# Nanobody design review: a CARD domain-containing protein

The target is a CARD domain-containing protein from Pseudocrenilabrinae.

Target sequence: MSLPPDKHLLFIRKQFVDQVSDSTLNQLLDSLFQQGIINMEEMDSARIKTRADRARDVIDVVRNKGEEASSSLIDGLRELDPYLSETLLSGSHLT

Starting nanobody: EVQLVESGGGLVQAGGSLRLSCVASGIGARLGMMAWYRQPPGNERDWVATINGDLIAYADSVKGRFTVSRDNAKNTLYLQMNSLEPEDTATYYCWDFLRRIWGQGTLVTVSS

In silico complex, binder last:
Amino acid sequence: MSLPPDKHLLFIRKQFVDQVSDSTLNQLLDSLFQQGIINMEEMDSARIKTRADRARDVIDVVRNKGEEASSSLIDGLRELDPYLSETLLSGSHLT
Amino acid sequence: EVQLVESGGGLVQAGGSLRLSCVASGIGARLGMMAWYRQPPGNERDWVATINGDLIAYADSVKGRFTVSRDNAKNTLYLQMNSLEPEDTATYYCWDFLRRIWGQGTLVTVSS
Repeated sequence: MSLPPDKHLLFIRKQFVDQVSDSTLNQLLDSLFQQGIINMEEMDSARIKTRADRARDVIDVVRNKGEEASSSLIDGLRELDPYLSETLLSGSHLT
Repeated sequence: EVQLVESGGGLVQAGGSLRLSCVASGIGARLGMMAWYRQPPGNERDWVATINGDLIAYADSVKGRFTVSRDNAKNTLYLQMNSLEPEDTATYYCWDFLRRIWGQGTLVTVSS
């Protein structure tokens, strides 16, 4: 089954950047690094940025790594902030 | 608990049109981020279009011919398919990203 999750991250990008918490971003970075999706350089580069810029870095780095990486970000978000995940995937801010 | 049911498939001649429906039913059913996929005979399921609020994207192969829309009051997602080609022959499925569920599919056959 071919799912293009990298394109789907663009559908949630703006709201993710606007709403993701600092704590969730740092935990997400740790998770993505542990999974081997991002390397140490990418993690260190993102971690020093402000919350919003860090969010942009994370979602764009992951999006550019393809379908599996993009799915891992979504799964991580579901685990770390189920409320935000539901908001992003329900379209509630877009109506 | 929530189920997706596609309908509206059938046999149509090339150049024709069909409108598919995907109804979400069950307690708490409402449409969020949704997609249409299709599976041609003997092939893998391919992405067709995604909708989340006002944002819509289409696969290149269907741009300009297919239109996604929805009726939130009816919890129904639509796929309007125009200028159908034999290559559009497939079973069409809807996908709910929030709930991670598929519908059962509706078969579209386009004859020359």

All structures here are predicted, and the binding outcomes are computed from them rather than measured.

## CDR2 at target Phe11, and the neighboring loops

The first mutant makes N52Y in CDR2 (numbering is sequential along each chain). Binder Asn52 rests against target Phe11 and hydrogen-bonds to the Leu88 backbone. The mutant ranks higher and becomes the running best. Tyr52 keeps both interactions, adds packing with target Ile12, Leu88, Gly91 and Leu94, and hydrogen-bonds to His93. The ring probably helps by covering nonpolar surface beyond asparagine's reach.

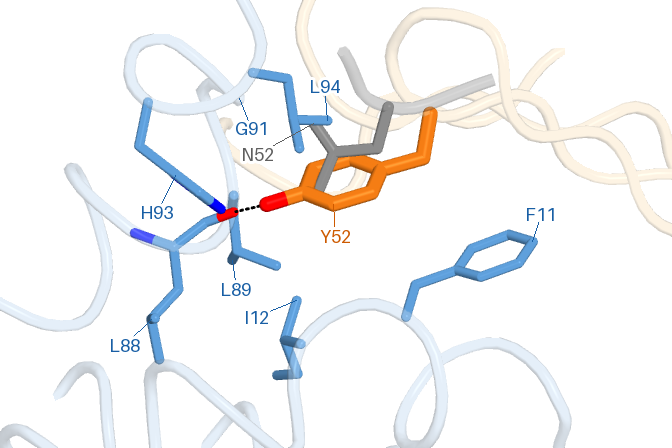
N52Y near target Phe11, Leu88, His93 and Leu94, with the old side chain gray, the new one orange and target residues blue. Dashes in these pictures mark polar contacts in a single prediction; the description keeps to bonds found in a majority of the models.

Next come R30L, Y52F, G53F and R100Y together. Binder Arg30 and Gly53 only graze target Ser90 and Leu94, respectively, while Tyr52 covers the Phe11 patch and Arg100 forms a salt bridge with target Asp75. Predicted affinity falls sharply, and no reliable pose emerges. Losing the tyrosine hydroxyl or the salt bridge could be responsible, but the changes cannot be separated.

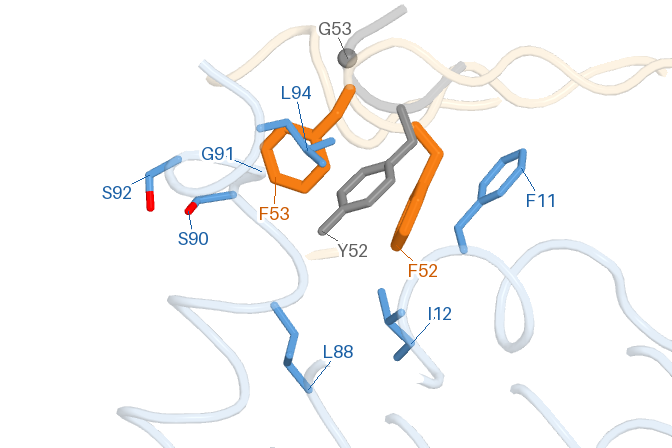
Y52F and G53F laid onto the earlier design's pose, near target Phe11, Leu88 and Leu94.

Another mutant combines Y52R, F97T, L98Q and R100T. Besides binder Tyr52 and Arg100, it replaces Phe97, which lies against target His8, and Leu98, which meets target Glu86, Leu89 and Ser90. It ranks far lower, with no dependable placement. Making three packing residues polar while removing the salt bridge likely strips away too much of the interface.

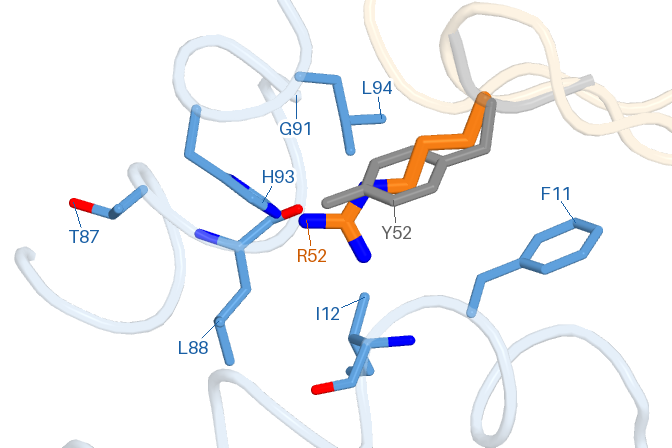
Y52R superimposed on the earlier design's pose, near target Phe11, Ile12 and His93.

## CDR3 and CDR1 around target His8 and Ser90

L31F, L55Q, I56M and F97W arrive together. Binder Leu55 packs against target Phe11 and Phe97 against target His8, whereas Leu31 and Ile56 merely brush the target at Ser90 and Phe11. The set is predicted to be beneficial, and all four changes enter the running best. Trp97 keeps His8 and extends to target Ser71 and Ile74, while the other three positions keep their contacts. Elsewhere, binder Asp60 gains a salt bridge to target Lys7. The larger indole is a plausible source of the gain, though no mutant isolates it.

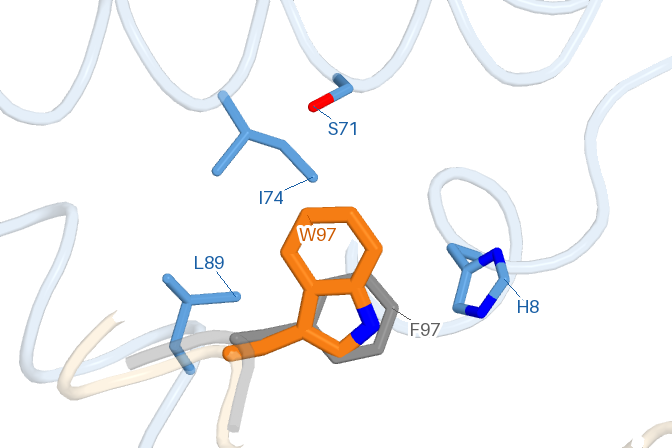
F97W beside target His8, Ser71, Ile74 and Leu89.

The next combination is M33S, M56I, R99E and R100E. Binder Met33 nestles among target His8, Phe11 and Leu89, and Arg100 pairs with target Asp75. Binder Met56 and Arg99 have only marginal contact. These changes are expected to reduce affinity greatly, and the pose becomes uncertain. Serine is probably too short to replace methionine's packing, and glutamate at 100 may repel Asp75.

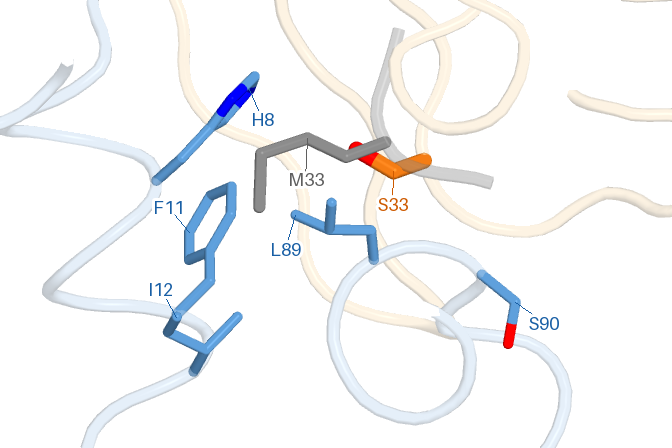
M33S near target His8, Phe11 and Leu89.

R30S alters a CDR1 arginine that skims target Ser90. The change is predicted to be neutral and is not carried forward. Ser30 makes no lasting contact, suggesting that the arginine contributes little.

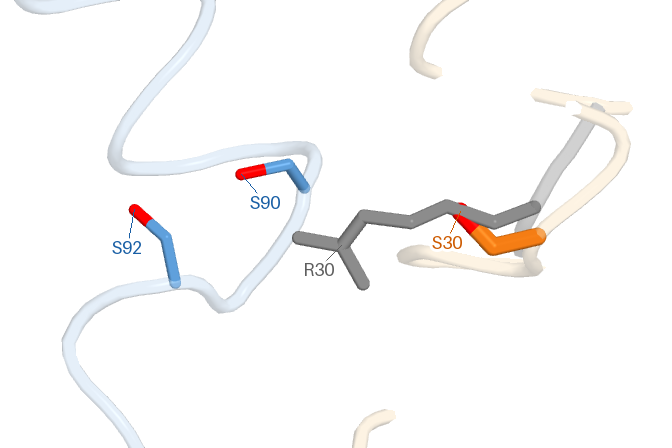
R30S near target Ser90 and Ser92.

## CDR2 against target Lys7, His8 and Phe11

A57D replaces a binder alanine tucked against target Lys7 and Phe11. This mutant ranks far lower. Asp57 still touches Lys7 but loses Phe11, and binder Asp60 loses its salt bridge to Lys7. Despite the nearby positive charge, the site seems to suit a methyl group better than a carboxylate, which is costly to remove from water.

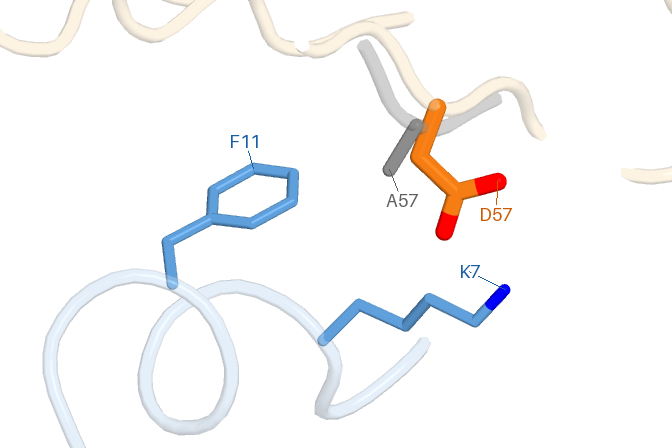
A57D beside target Lys7 and Phe11.

T50N changes a binder threonine that hydrogen-bonds to target His8 and packs with both His8 and Phe11. Predicted affinity falls steeply. Asn50 keeps the hydrogen bond and the Phe11 contact but no longer packs against His8. Binder Trp47 also loses its hydrogen bond to His8, and Asp60 its salt bridge. Threonine's branched shape thus appears to matter alongside its polarity.

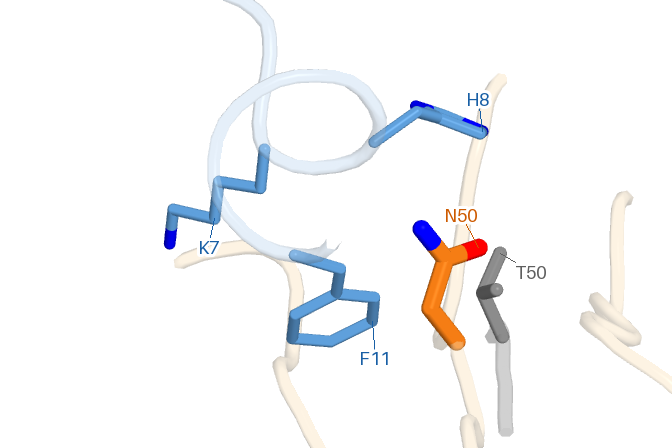
T50N beside target Lys7, His8 and Phe11.

## The loops spanning target Phe11 and Leu89

G32Y, Q55L, L98Y and R100Q form the next mutant. Binder Gly32 lightly touches target Leu89 and Ser90, where binder Leu98 also packs. Gln55 meets target Phe11, and Arg100 pairs with target Asp75. The combination is predicted to be strongly deleterious and yields no trustworthy pose. Two added rings may crowd the surface around Leu89, and glutamine cannot maintain a salt bridge.

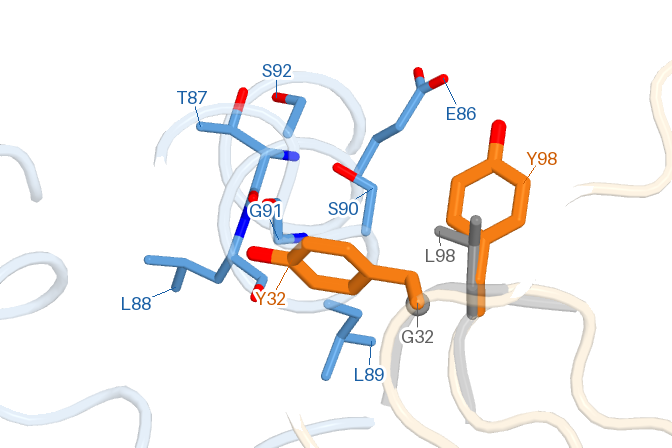
L98Y and G32Y laid onto the earlier design's pose, near target Glu86, Leu89 and Ser90.

Y52K, Q55E, M56T and W97F replace three CDR2 residues on or near target Phe11, plus the tryptophan spanning target His8, Ser71 and Ile74. The mutant ranks lower. Lys52 keeps Phe11 and the bond to target Leu88 and adds a hydrogen bond to target Gln15, but gives up Gly91 and Leu94. Phe97 reaches only His8. Reduced aromatic coverage at both sites probably outweighs the new bond.

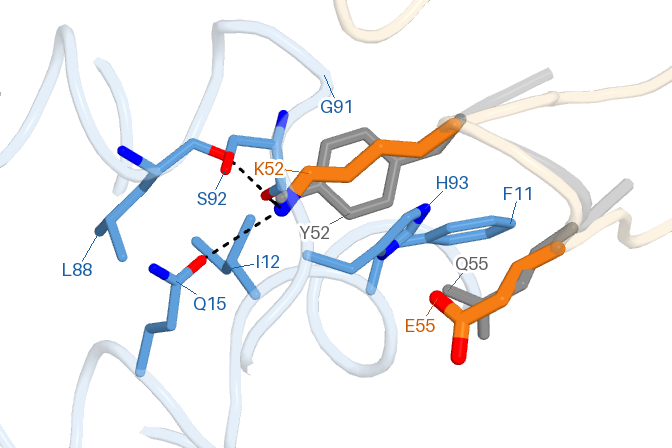
Y52K and Q55E near target Phe11, Gln15 and Leu88.

M33Q changes only the CDR1 methionine, which contacts target His8, Phe11 and Leu89 and shares a backbone hydrogen bond with Leu89. It is expected to reduce affinity severely, and the complex has no convincing pose. Glutamine is similar in length, so the likely problem is a polar amide in a largely nonpolar site.

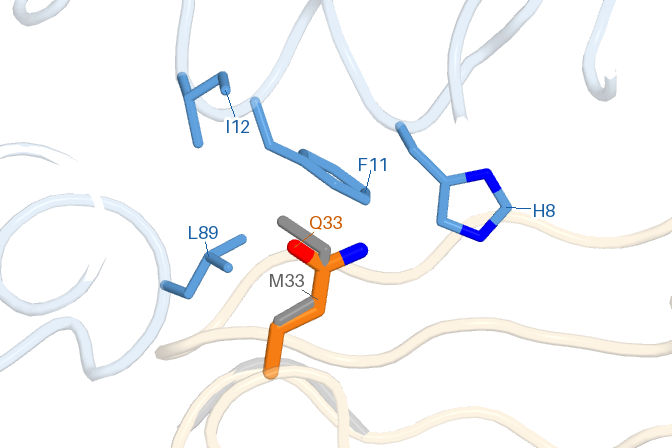
M33Q placed on the earlier design's pose, among target His8, Phe11, Ile12 and Leu89.

M33L, T50V, Y52F and R100K are each chemically conservative. Binder Met33, Thr50 and Tyr52 all touch target Phe11, while Arg100 engages target Asp75 and Arg78. Together the changes rank far lower, leaving no reliable pose to inspect. Lost hydroxyls at 50 and 52, or leucine's branching at 33, could spoil the fit, but no single change can be blamed.

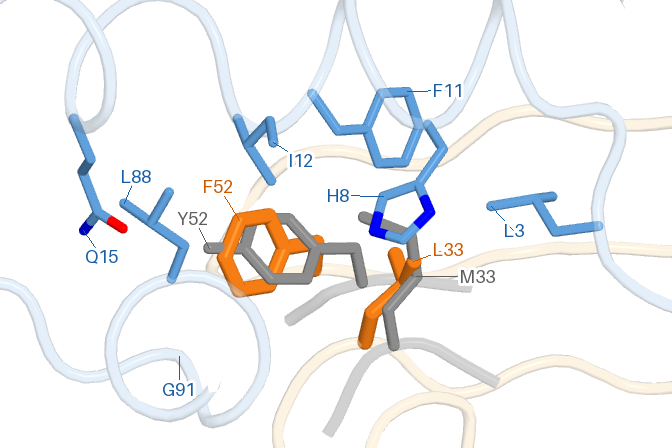
Y52F and M33L near target His8, Phe11, Ile12 and Leu88.

## The flanks at target Ser90 and Lys7

R30I returns to the binder arginine that grazes target Ser90. Predicted affinity is essentially unchanged, and the running best keeps Arg30. Like serine, isoleucine finds no steady partner, consistent with a peripheral position.

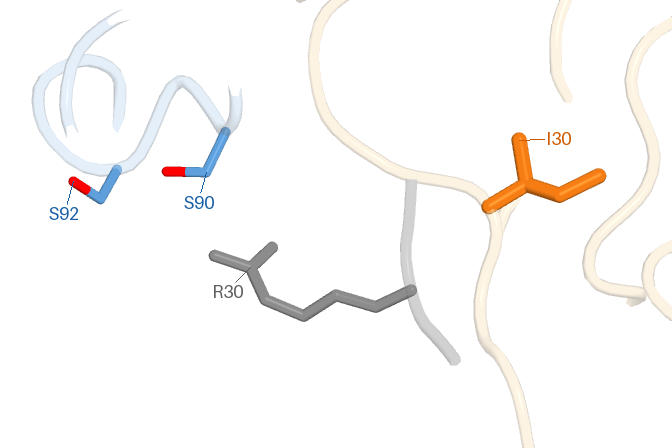
R30I near target Ser90 and Ser92.

A57P revisits the binder alanine lying against target Lys7 and Phe11. The change is predicted to be highly deleterious. Pro57 retains Phe11 but loses Lys7, which also loses its packing with binder Trp47 and its hydrogen bond to the backbone of binder Tyr58. Proline's constrained ring may distort this stretch, so nonpolar character alone seems insufficient.

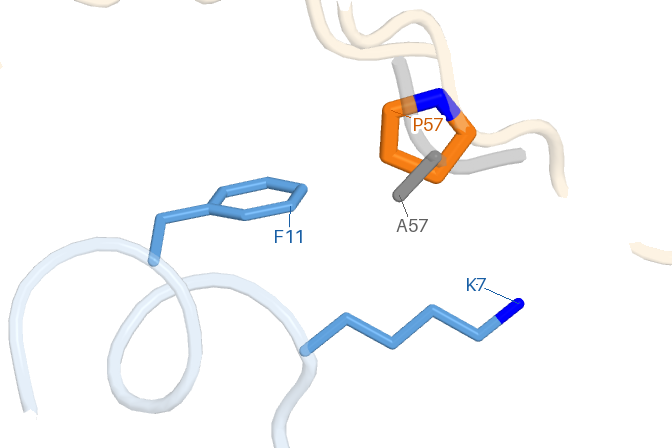
A57P beside target Lys7 and Phe11.

## CDR3 at target Asp75 and CDR2 at Phe11

R100K now appears alone. Binder Arg100 bridges to target Asp75 while lying against the similarly charged target Arg78. Predicted affinity rises, and this mutant becomes the running best. Lys100 has the same partners, while a backbone hydrogen bond to Arg78 shifts from binder Leu98 to Trp97. These contacts do not clearly explain the gain. The result does suggest that the earlier conservative combination suffers from its other changes.

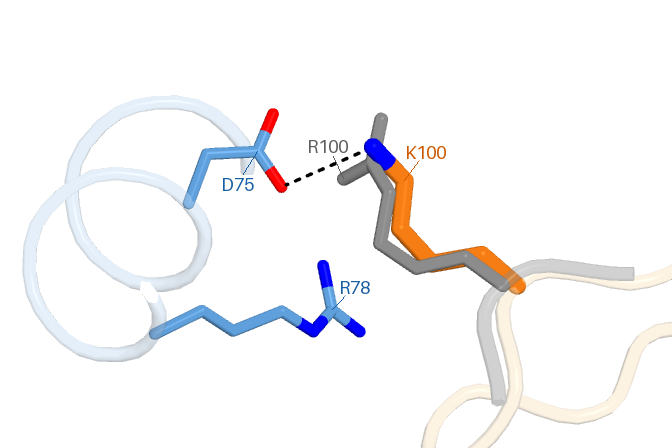
R100K beside target Asp75 and Arg78.

Q55E puts a charge on a CDR2 residue that rests against target Phe11. The mutant ranks about the same, so Gln55 stays. Glu55 preserves the contact, which probably depends little on the side chain's polar tip.

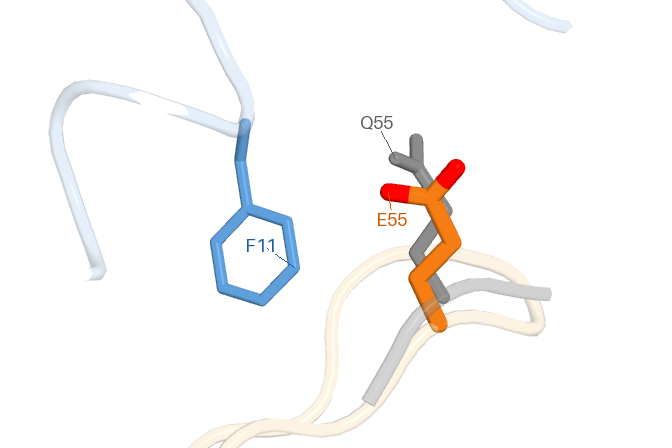
Q55E beside target Phe11.

## The whole interface

The overall best is the R100K mutant, which also carries L31F, N52Y, L55Q, I56M and F97W. It ranks far higher than the starting nanobody, and its interface is predicted with confidence.

Final sequence: EVQLVESGGGLVQAGGSLRLSCVASGIGARFGMMAWYRQPPGNERDWVATIYGDQMAYADSVKGRFTVSRDNAKNTLYLQMNSLEPEDTATYYCWDWLRKIWGQGTLVTVSS

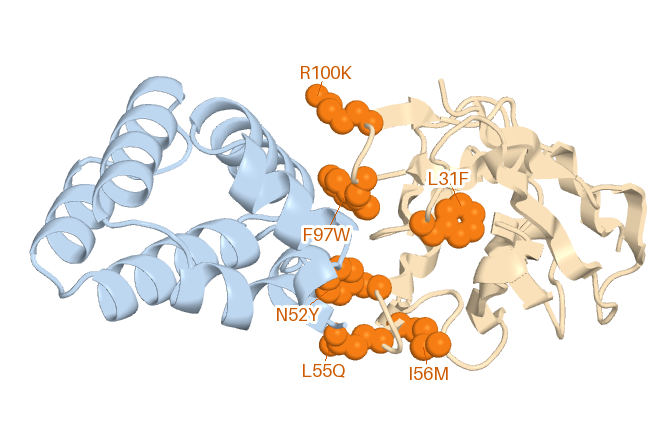
The final complex, with the target pale blue, the binder pale orange and side chains that differ from the start as orange spheres.

The predictions favor a binder that closely surrounds target His8 and Phe11, using nonpolar methionine at 33, hydrogen-bonding threonine at 50 and small alanine at 57. Large aromatics extend this core: Tyr52 reaches target His93 and Leu94, and Trp97, on less direct evidence, helps by reaching target Ser71 and Ile74. The favored design also keeps Leu98 against target Leu89, Asp60 opposite target Lys7, and a positive residue at 100, preferably lysine, opposite target Asp75.

Binder positions 30 and 55 tolerate the single changes tried. The predictions argue against glutamine at 33, asparagine at 50, and aspartate or proline at 57. Removing Tyr52 or the positive charge at 100 also looks unfavorable, although those losses appear only alongside other changes.